User: What is the target, and what is its binding site like?

Model: It is a YqcC-like domain-containing protein from Gammaproteobacteria. The site spans helices and loops, combining aromatic and aliphatic side chains with polar groups and exposed backbone.

User: The target sequence is: MLSNQTQQLLDVLAEQLQAVQLWSSVEPSHEALSSQAPFACDSMPFEMWLQFIFIPKMKQLIEKRLPLPTSMAITPMAEQVWSDMPRYQNVIRVIQQLDDLLNVPR

The starting minibinder, 73 residues long, is: GPTEEEAEAARDRELLAAKRRVLRQWNEIVRELEEAIRAGDDTPATRHALHIARAFAQLTENEIELMELVLAE

Predicted structure:
Amino acid sequence: MLSNQTQQLLDVLAEQLQAVQLWSSVEPSHEALSSQAPFACDSMPFEMWLQFIFIPKMKQLIEKRLPLPTSMAITPMAEQVWSDMPRYQNVIRVIQQLDDLLNVPR
Amino acid sequence: GPTEEEAEAARDRELLAAKRRVLRQWNEIVRELEEAIRAGDDTPATRHALHIARAFAQLTENEIELMELVLAE
Repeated sequence: MLSNQTQQLLDVLAEQLQAVQLWSSVEPSHEALSSQAPFACDSMPFEMWLQFIFIPKMKQLIEKRLPLPTSMAITPMAEQVWSDMPRYQNVIRVIQQLDDLLNVPR
Repeated sequence: GPTEEEAEAARDRELLAAKRRVLRQWNEIVRELEEAIRAGDDTPATRHALHIARAFAQLTENEIELMELVLAE
């Protein structure tokens, strides 16, 4: 139930990123993917972190039936990056839905 | 030598330790900004800096939790 809802929201997130042309066809370098900076801000944009790190790791947890995060707070960064840009408000909304879903006490 | 699987796990744990150090640094920055606001440096610039620091701390915590969940298997 939670994993199905989470999978659906991850798919919607990918769709919304594509709809606003934030979905890359080119993977980051190995250096960017191995960055020790939080969210690789020095090595990749936030939307690439979502596409190449967050979504794949969440899908890996779902596929392996592992526990999902219980203290998700990605919305503040999304608001920082896109808050004054109407074009990206649907992306923020989906991220907020993911945070809300995963933070339900379990 | 270690197997490929053991070497990958060791690299992941080293990265996790580095992310925890980064989180401590962001938490110190957050604490310093909160104290500055309480001491009277409550300006739009200071509030914006605090929002940014909190956002990075939260993202780092989330990345750590994801790594921990994957490694705990």

How should I read the comparisons?

Model: Each candidate is compared with the current lead, initially this starting design. All structures and binding effects are computed estimates, with no experimental test behind them.

User: Following A55E, how does the binder compare with the current lead?

Model: It is predicted to bind comparably, so the lead stays. Ala55, on the binder's second helix, rests against target Pro76 and Met77. Glutamate keeps both contacts and reaches target Gln80, with no evident benefit.

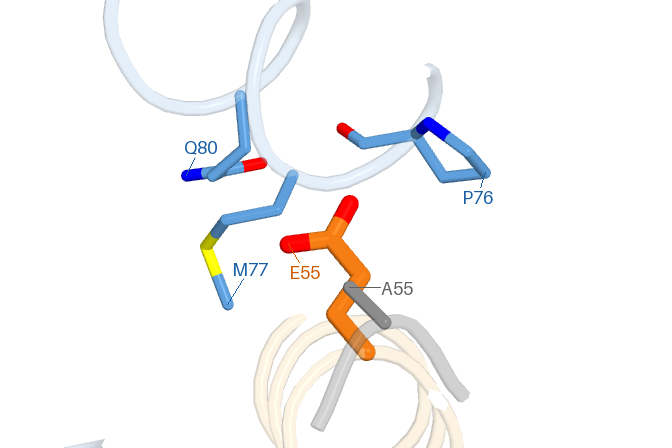
A55E is shown with the old side chain in gray, the new one in orange, and target Pro76, Met77 and Gln80 in blue. Here and below, any dashes link polar atoms that lie close in one sampled model; the discussion ignores those that don't recur across predictions.

User: How's binding affected by E65V?

Model: It isn't, really, in the predictions, and Glu65 stays. This second-helix residue lies against target Pro69 and hydrogen-bonds to target Thr70. Valine keeps only the proline contact, suggesting that those hydrogen bonds add little net benefit.

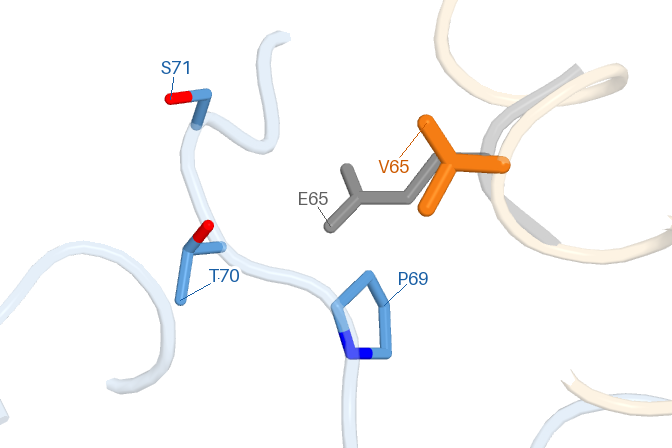
E65V is shown beside target Pro69, Thr70 and Ser71.

User: Tell me whether N62W affects binding.

Model: It seems to: predicted binding weakens, so Asn62 stays. From the second helix, its small amide hydrogen-bonds to the backbone of target Ser71 and Ala73 and sits against Met72. A bulky indole probably cannot reproduce that fit, although the variant cannot be placed reliably on the target.

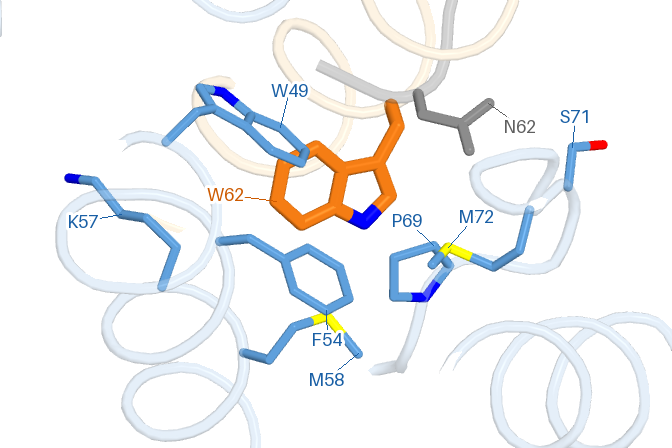
N62W is shown with target residues including Trp49, Phe54, Ser71 and Met72.

User: True or false: the K19F candidate binds less tightly than the current lead.

Model: False; modeled binding is roughly equal, and Lys19 stays. This first-helix lysine touches target Gln36 and hydrogen-bonds to the backbone of Ser35 and Ala37. Phenylalanine trades those bonds for contact with target Pro38, perhaps an even exchange. Elsewhere, binder Glu73 gains a salt bridge to target Lys64.

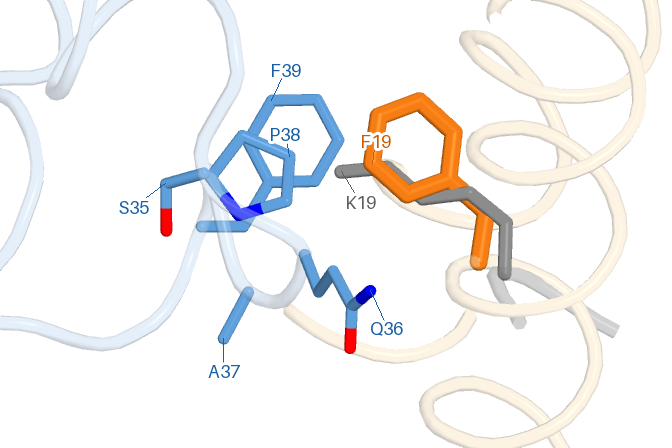
K19F is shown beside the target stretch from Ser35 to Phe39.

User: Following L66A, how does the binder compare?

Model: It is predicted to bind far worse, and the mutation is dropped. Binder Leu66, on the second helix, nestles among target Phe54, Met58 and Pro69. Alanine probably leaves that hydrophobic patch unfilled, though there is no dependable bound structure to confirm it.

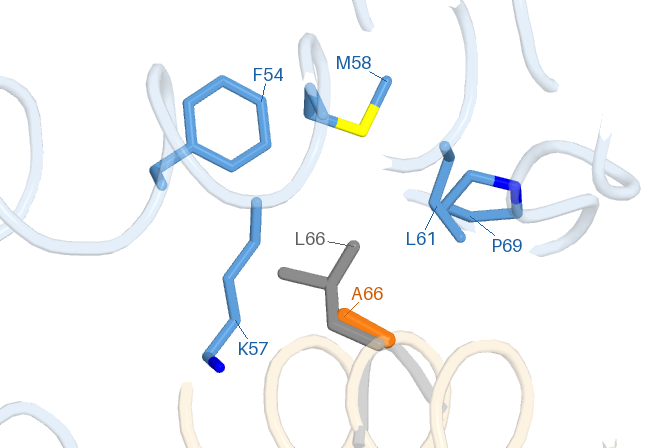
L66A is laid onto the earlier design's pose, near target Phe54, Met58 and Pro69.

User: How's binding affected by R21V?

Model: Positively, according to the predictions, and this becomes the current lead. Neither side chain at this first-helix position touches the target consistently here, and binder Leu15 loses its contact with target Gln36. The contacts do not explain the gain.

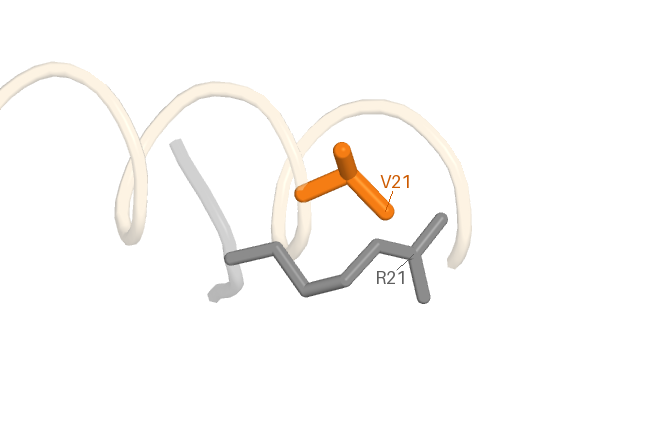
R21V is shown with no target residue close enough to draw.

User: Tell me whether I52V, Q58I and V70M together affect binding.

Model: They seem to: computed binding weakens, and none is kept. All lie on the second helix. The shorter Val52 only grazes target Gln80, which Ile52 contacts more fully. Ile58 still meets target Ala73, and Met70 still meets target Gln60 and Leu61. Binder Leu15 regains target Gln36, while binder Leu66 loses target Phe54. Looser packing may be responsible, but no single mutation can be blamed.

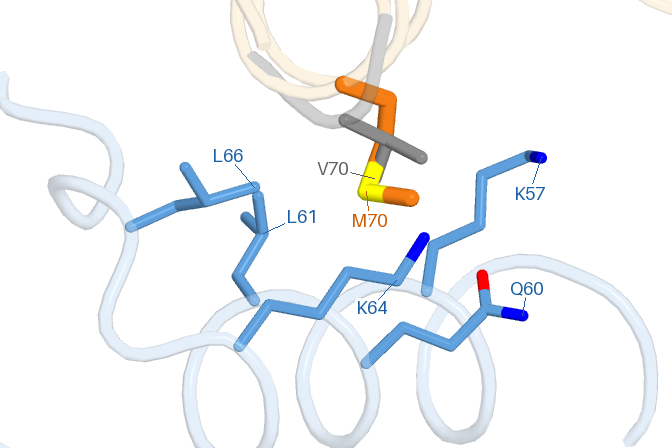
V70M is shown among target Lys57, Gln60, Leu61, Lys64 and Leu66.

User: True or false: the A55Y candidate binds less tightly than the current lead.

Model: True, it is predicted to bind less tightly, so Ala55 stays. Tyrosine keeps target Met77 and reaches Phe46, Gln80 and Val81, but leaves Pro76. Although other contacts form, binder Ile52 loses target Gln80 and binder Phe56 loses target Met77. The large ring may displace its neighbors in a way that glutamate does not.

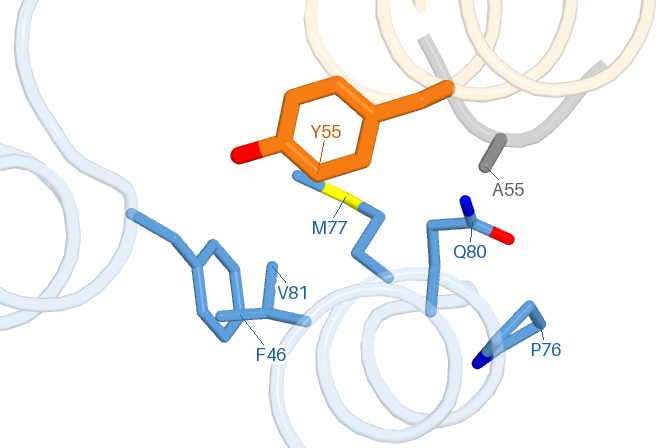
A55Y is shown with target Phe46, Pro76, Met77, Gln80 and Val81.

User: Following E73A, how does the binder compare?

Model: It is expected to bind comparably, leaving the lead unchanged. Glu73, at the binder's C-terminal tip, only brushes target Lys64 and Leu66. Alanine settles against that target leucine, and the acidic side chain appears dispensable.

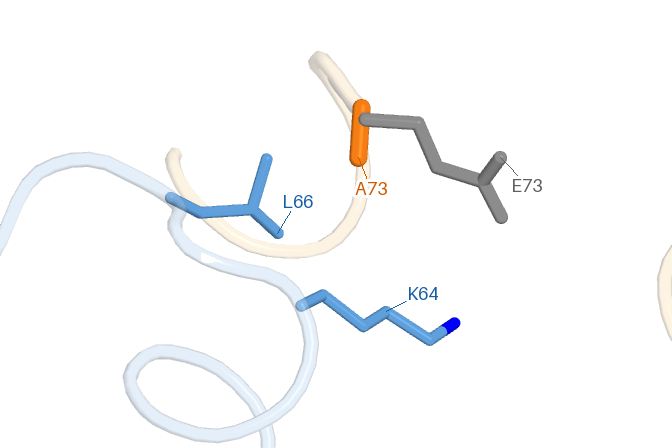
E73A is shown near target Lys64 and Leu66.

User: How's binding affected by V22A?

Model: Hardly at all in the predictions, and Val22 stays. This first-helix valine leans on target Pro38 and Phe39, whereas alanine just skims Pro38. That packing seems to contribute little on its own.

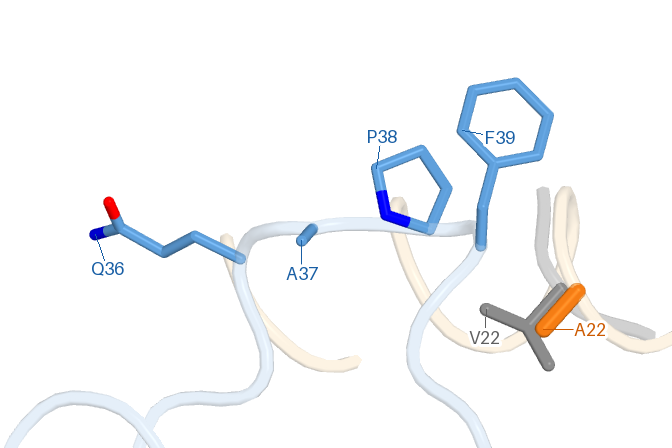
V22A is shown beside target Gln36, Ala37, Pro38 and Phe39.

User: Tell me whether N62Q affects binding.

Model: It seems to: modeled binding weakens, so asparagine is retained. Glutamine keeps the backbone bond to target Ala73 and the contact with Met72, and adds Ile74, but loses the bond to Ser71. Together with the tryptophan result, this suggests that the target loop suits a short amide, with even one extra methylene spoiling the fit.

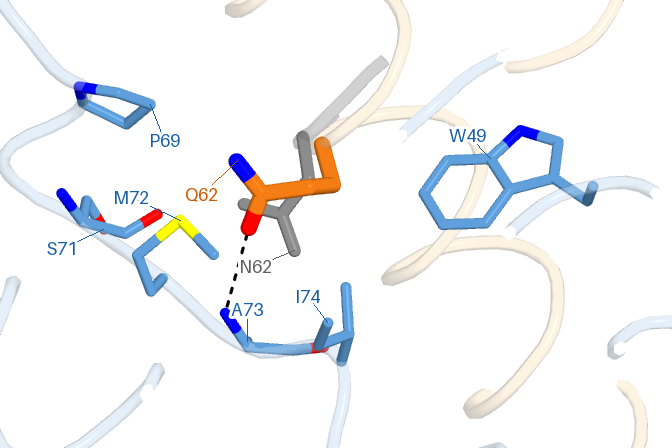
N62Q is shown with target residues including Ser71, Met72, Ala73 and Ile74.

User: True or false: the E73Q candidate binds less tightly than the current lead.

Model: False; predicted binding is roughly equal, and the lead stands. Like alanine, glutamine rests on target Leu66, which glutamate scarcely reaches. Binder Asn62 also picks up target Ile74. Again, the binder's tip looks tolerant.

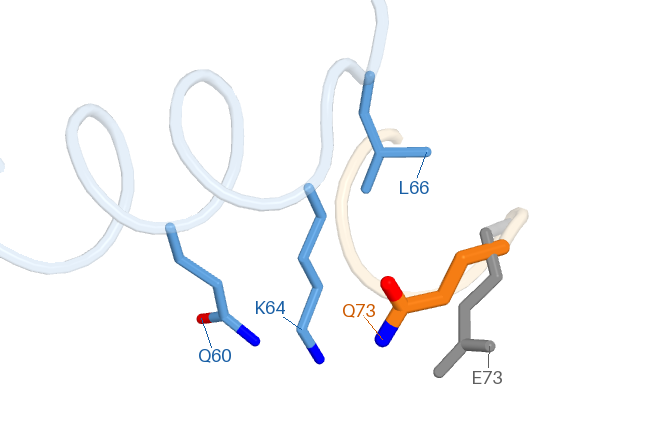
E73Q is shown near target Gln60, Lys64 and Leu66.

User: Following E5Q, L66Y and E73R together, how does the binder compare?

Model: It is predicted to bind far worse, and all three are dropped. In the lead, first-helix Glu5 and terminal Glu73 make only glancing contacts, while binder Leu66 sits among target Phe54, Lys57, Met58 and Pro69. The variant has no trustworthy placement. Crowding by tyrosine is a plausible cause, given that position's sensitivity to alanine, but this candidate does not isolate it.

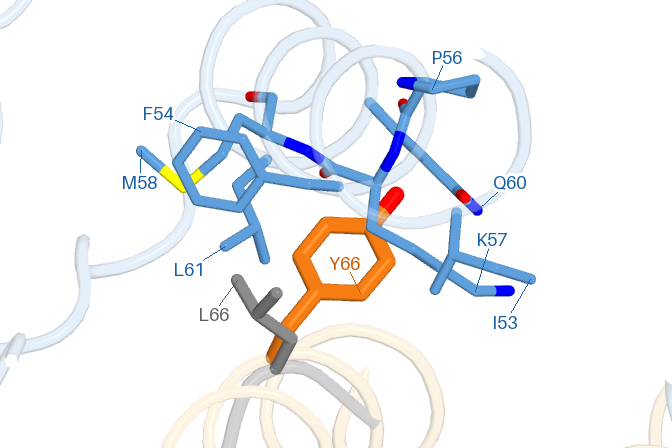
L66Y is laid onto the earlier design's pose, near target Ile53, Phe54, Lys57 and Met58.

User: How's binding affected by Q58Y?

Model: Negatively, by the computed estimate, so Gln58 stays. Glutamine touches target Ala73, and tyrosine touches both Ala73 and Pro76. These contacts do not account for the decline.

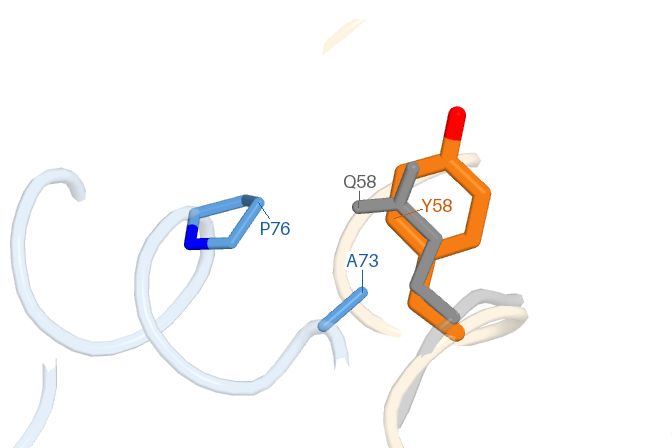
Q58Y is shown beside target Ala73 and Pro76.

User: Tell me whether E63M affects binding.

Model: It seems to: predicted binding improves, and E63M joins R21V in the current lead. Before the mutation, second-helix Glu63 hydrogen-bonds to target Trp49 and lies against both it and Ile53. Methionine simply rests on Trp49. Removing a charge from these hydrophobic surroundings may outweigh the lost bond, since burying a carboxylate means stripping away its water.

Other contacts shift too. Binder Ala18 gains target Ser34, binder Lys19 bonds to the backbone of target Leu33, binder Val70 exchanges target Gln60 for Lys57, and binder Leu66 loses target Pro69.

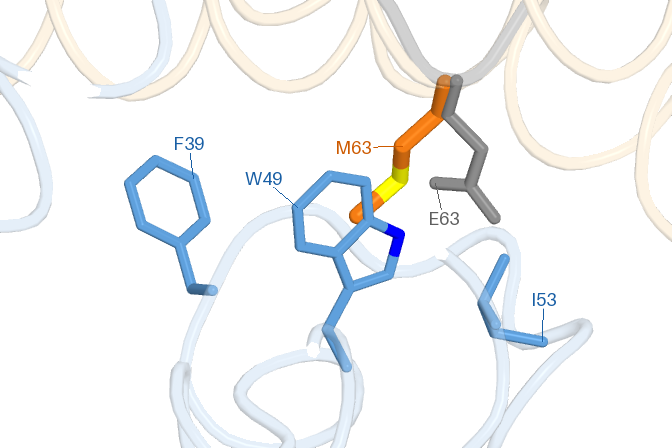
E63M is shown with target Phe39, Trp49 and Ile53.

User: True or false: the V21I candidate binds less tightly than the current lead.

Model: False; modeled binding is about equal, so Val21 stays. In this lead, valine does touch target Gln36. Isoleucine makes the same contact, and its extra carbon finds no new partner.

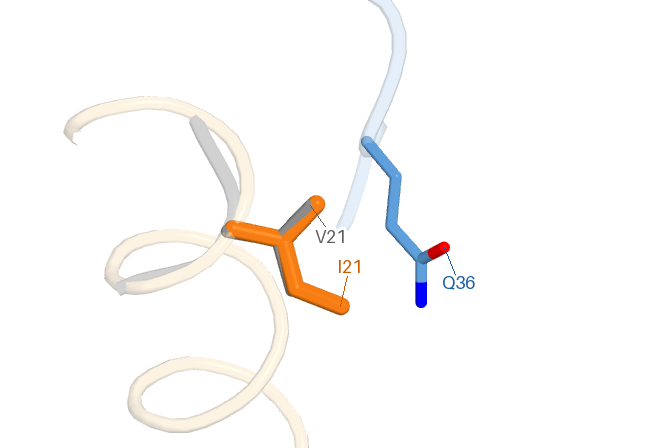
V21I is shown beside target Gln36.

User: Following L15I, A55L and M63Y together, how does the binder compare?

Model: It is predicted to bind better, and all three enter the current lead. On the first helix, Ile15 keeps target Leu33 and trades Ile53 for His30. Binder Leu55 adds target Gln80 to Pro76 and Met77, while binder Tyr63 covers target Ile53 as well as Trp49.

New hydrogen bonds link binder His51 to target Gln80 and binder Lys19 to the backbone of target Ser35. The backbone of target Ser71 now bonds to binder Glu65 instead of Asn62. Fuller hydrophobic coverage may help, but the credit belongs to the combination.

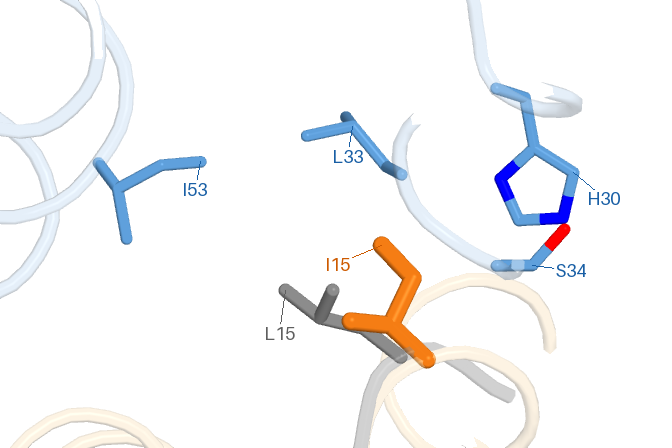
L15I is shown with target His30, Leu33, Ser34 and Ile53.

User: Which candidate ranks highest overall?

Model: That one, which is predicted to bind far better than the start. Relative to the starting design, it carries L15I, R21V, A55L and E63Y.

Its sequence is: GPTEEEAEAARDREILAAKRVVLRQWNEIVRELEEAIRAGDDTPATRHALHIARLFAQLTENYIELMELVLAE

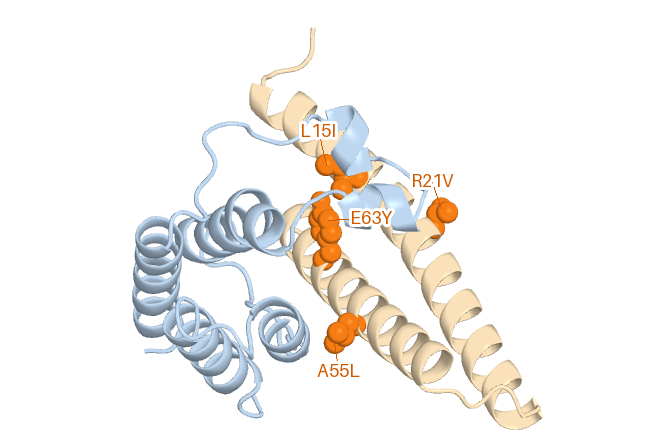
The final complex is shown with the target in pale blue, the binder in pale orange, and the side chains that differ from the start as orange spheres.

User: What does this target want from a binder?

Model: The predictions favor a closely fitted second helix, with the clearest preferences at two positions. Binder Leu66 supplies a medium-sized aliphatic side chain to the patch around target Phe54 and Met58. Binder Asn62 offers a short amide to the target backbone around Ala73.

At binder position 63, they favor an uncharged, largely hydrophobic side chain against target Trp49. Methionine helps on its own, while tyrosine is supported only alongside binder Ile15 and Leu55. Valine is preferred to arginine at binder position 21, with isoleucine doing about as well. Binder Leu59 and Leu69 also cover hydrophobic target surface, but their importance is untested. Binder positions 19, 22, 65 and 73 tolerate the single mutations tried.

The predictions argue against shrinking binder Leu66, enlarging Asn62, or putting tyrosine at 55 or 58, and tyrosine at 66 is suspect too. They favor matching each patch in size and polarity over simply touching more of the target.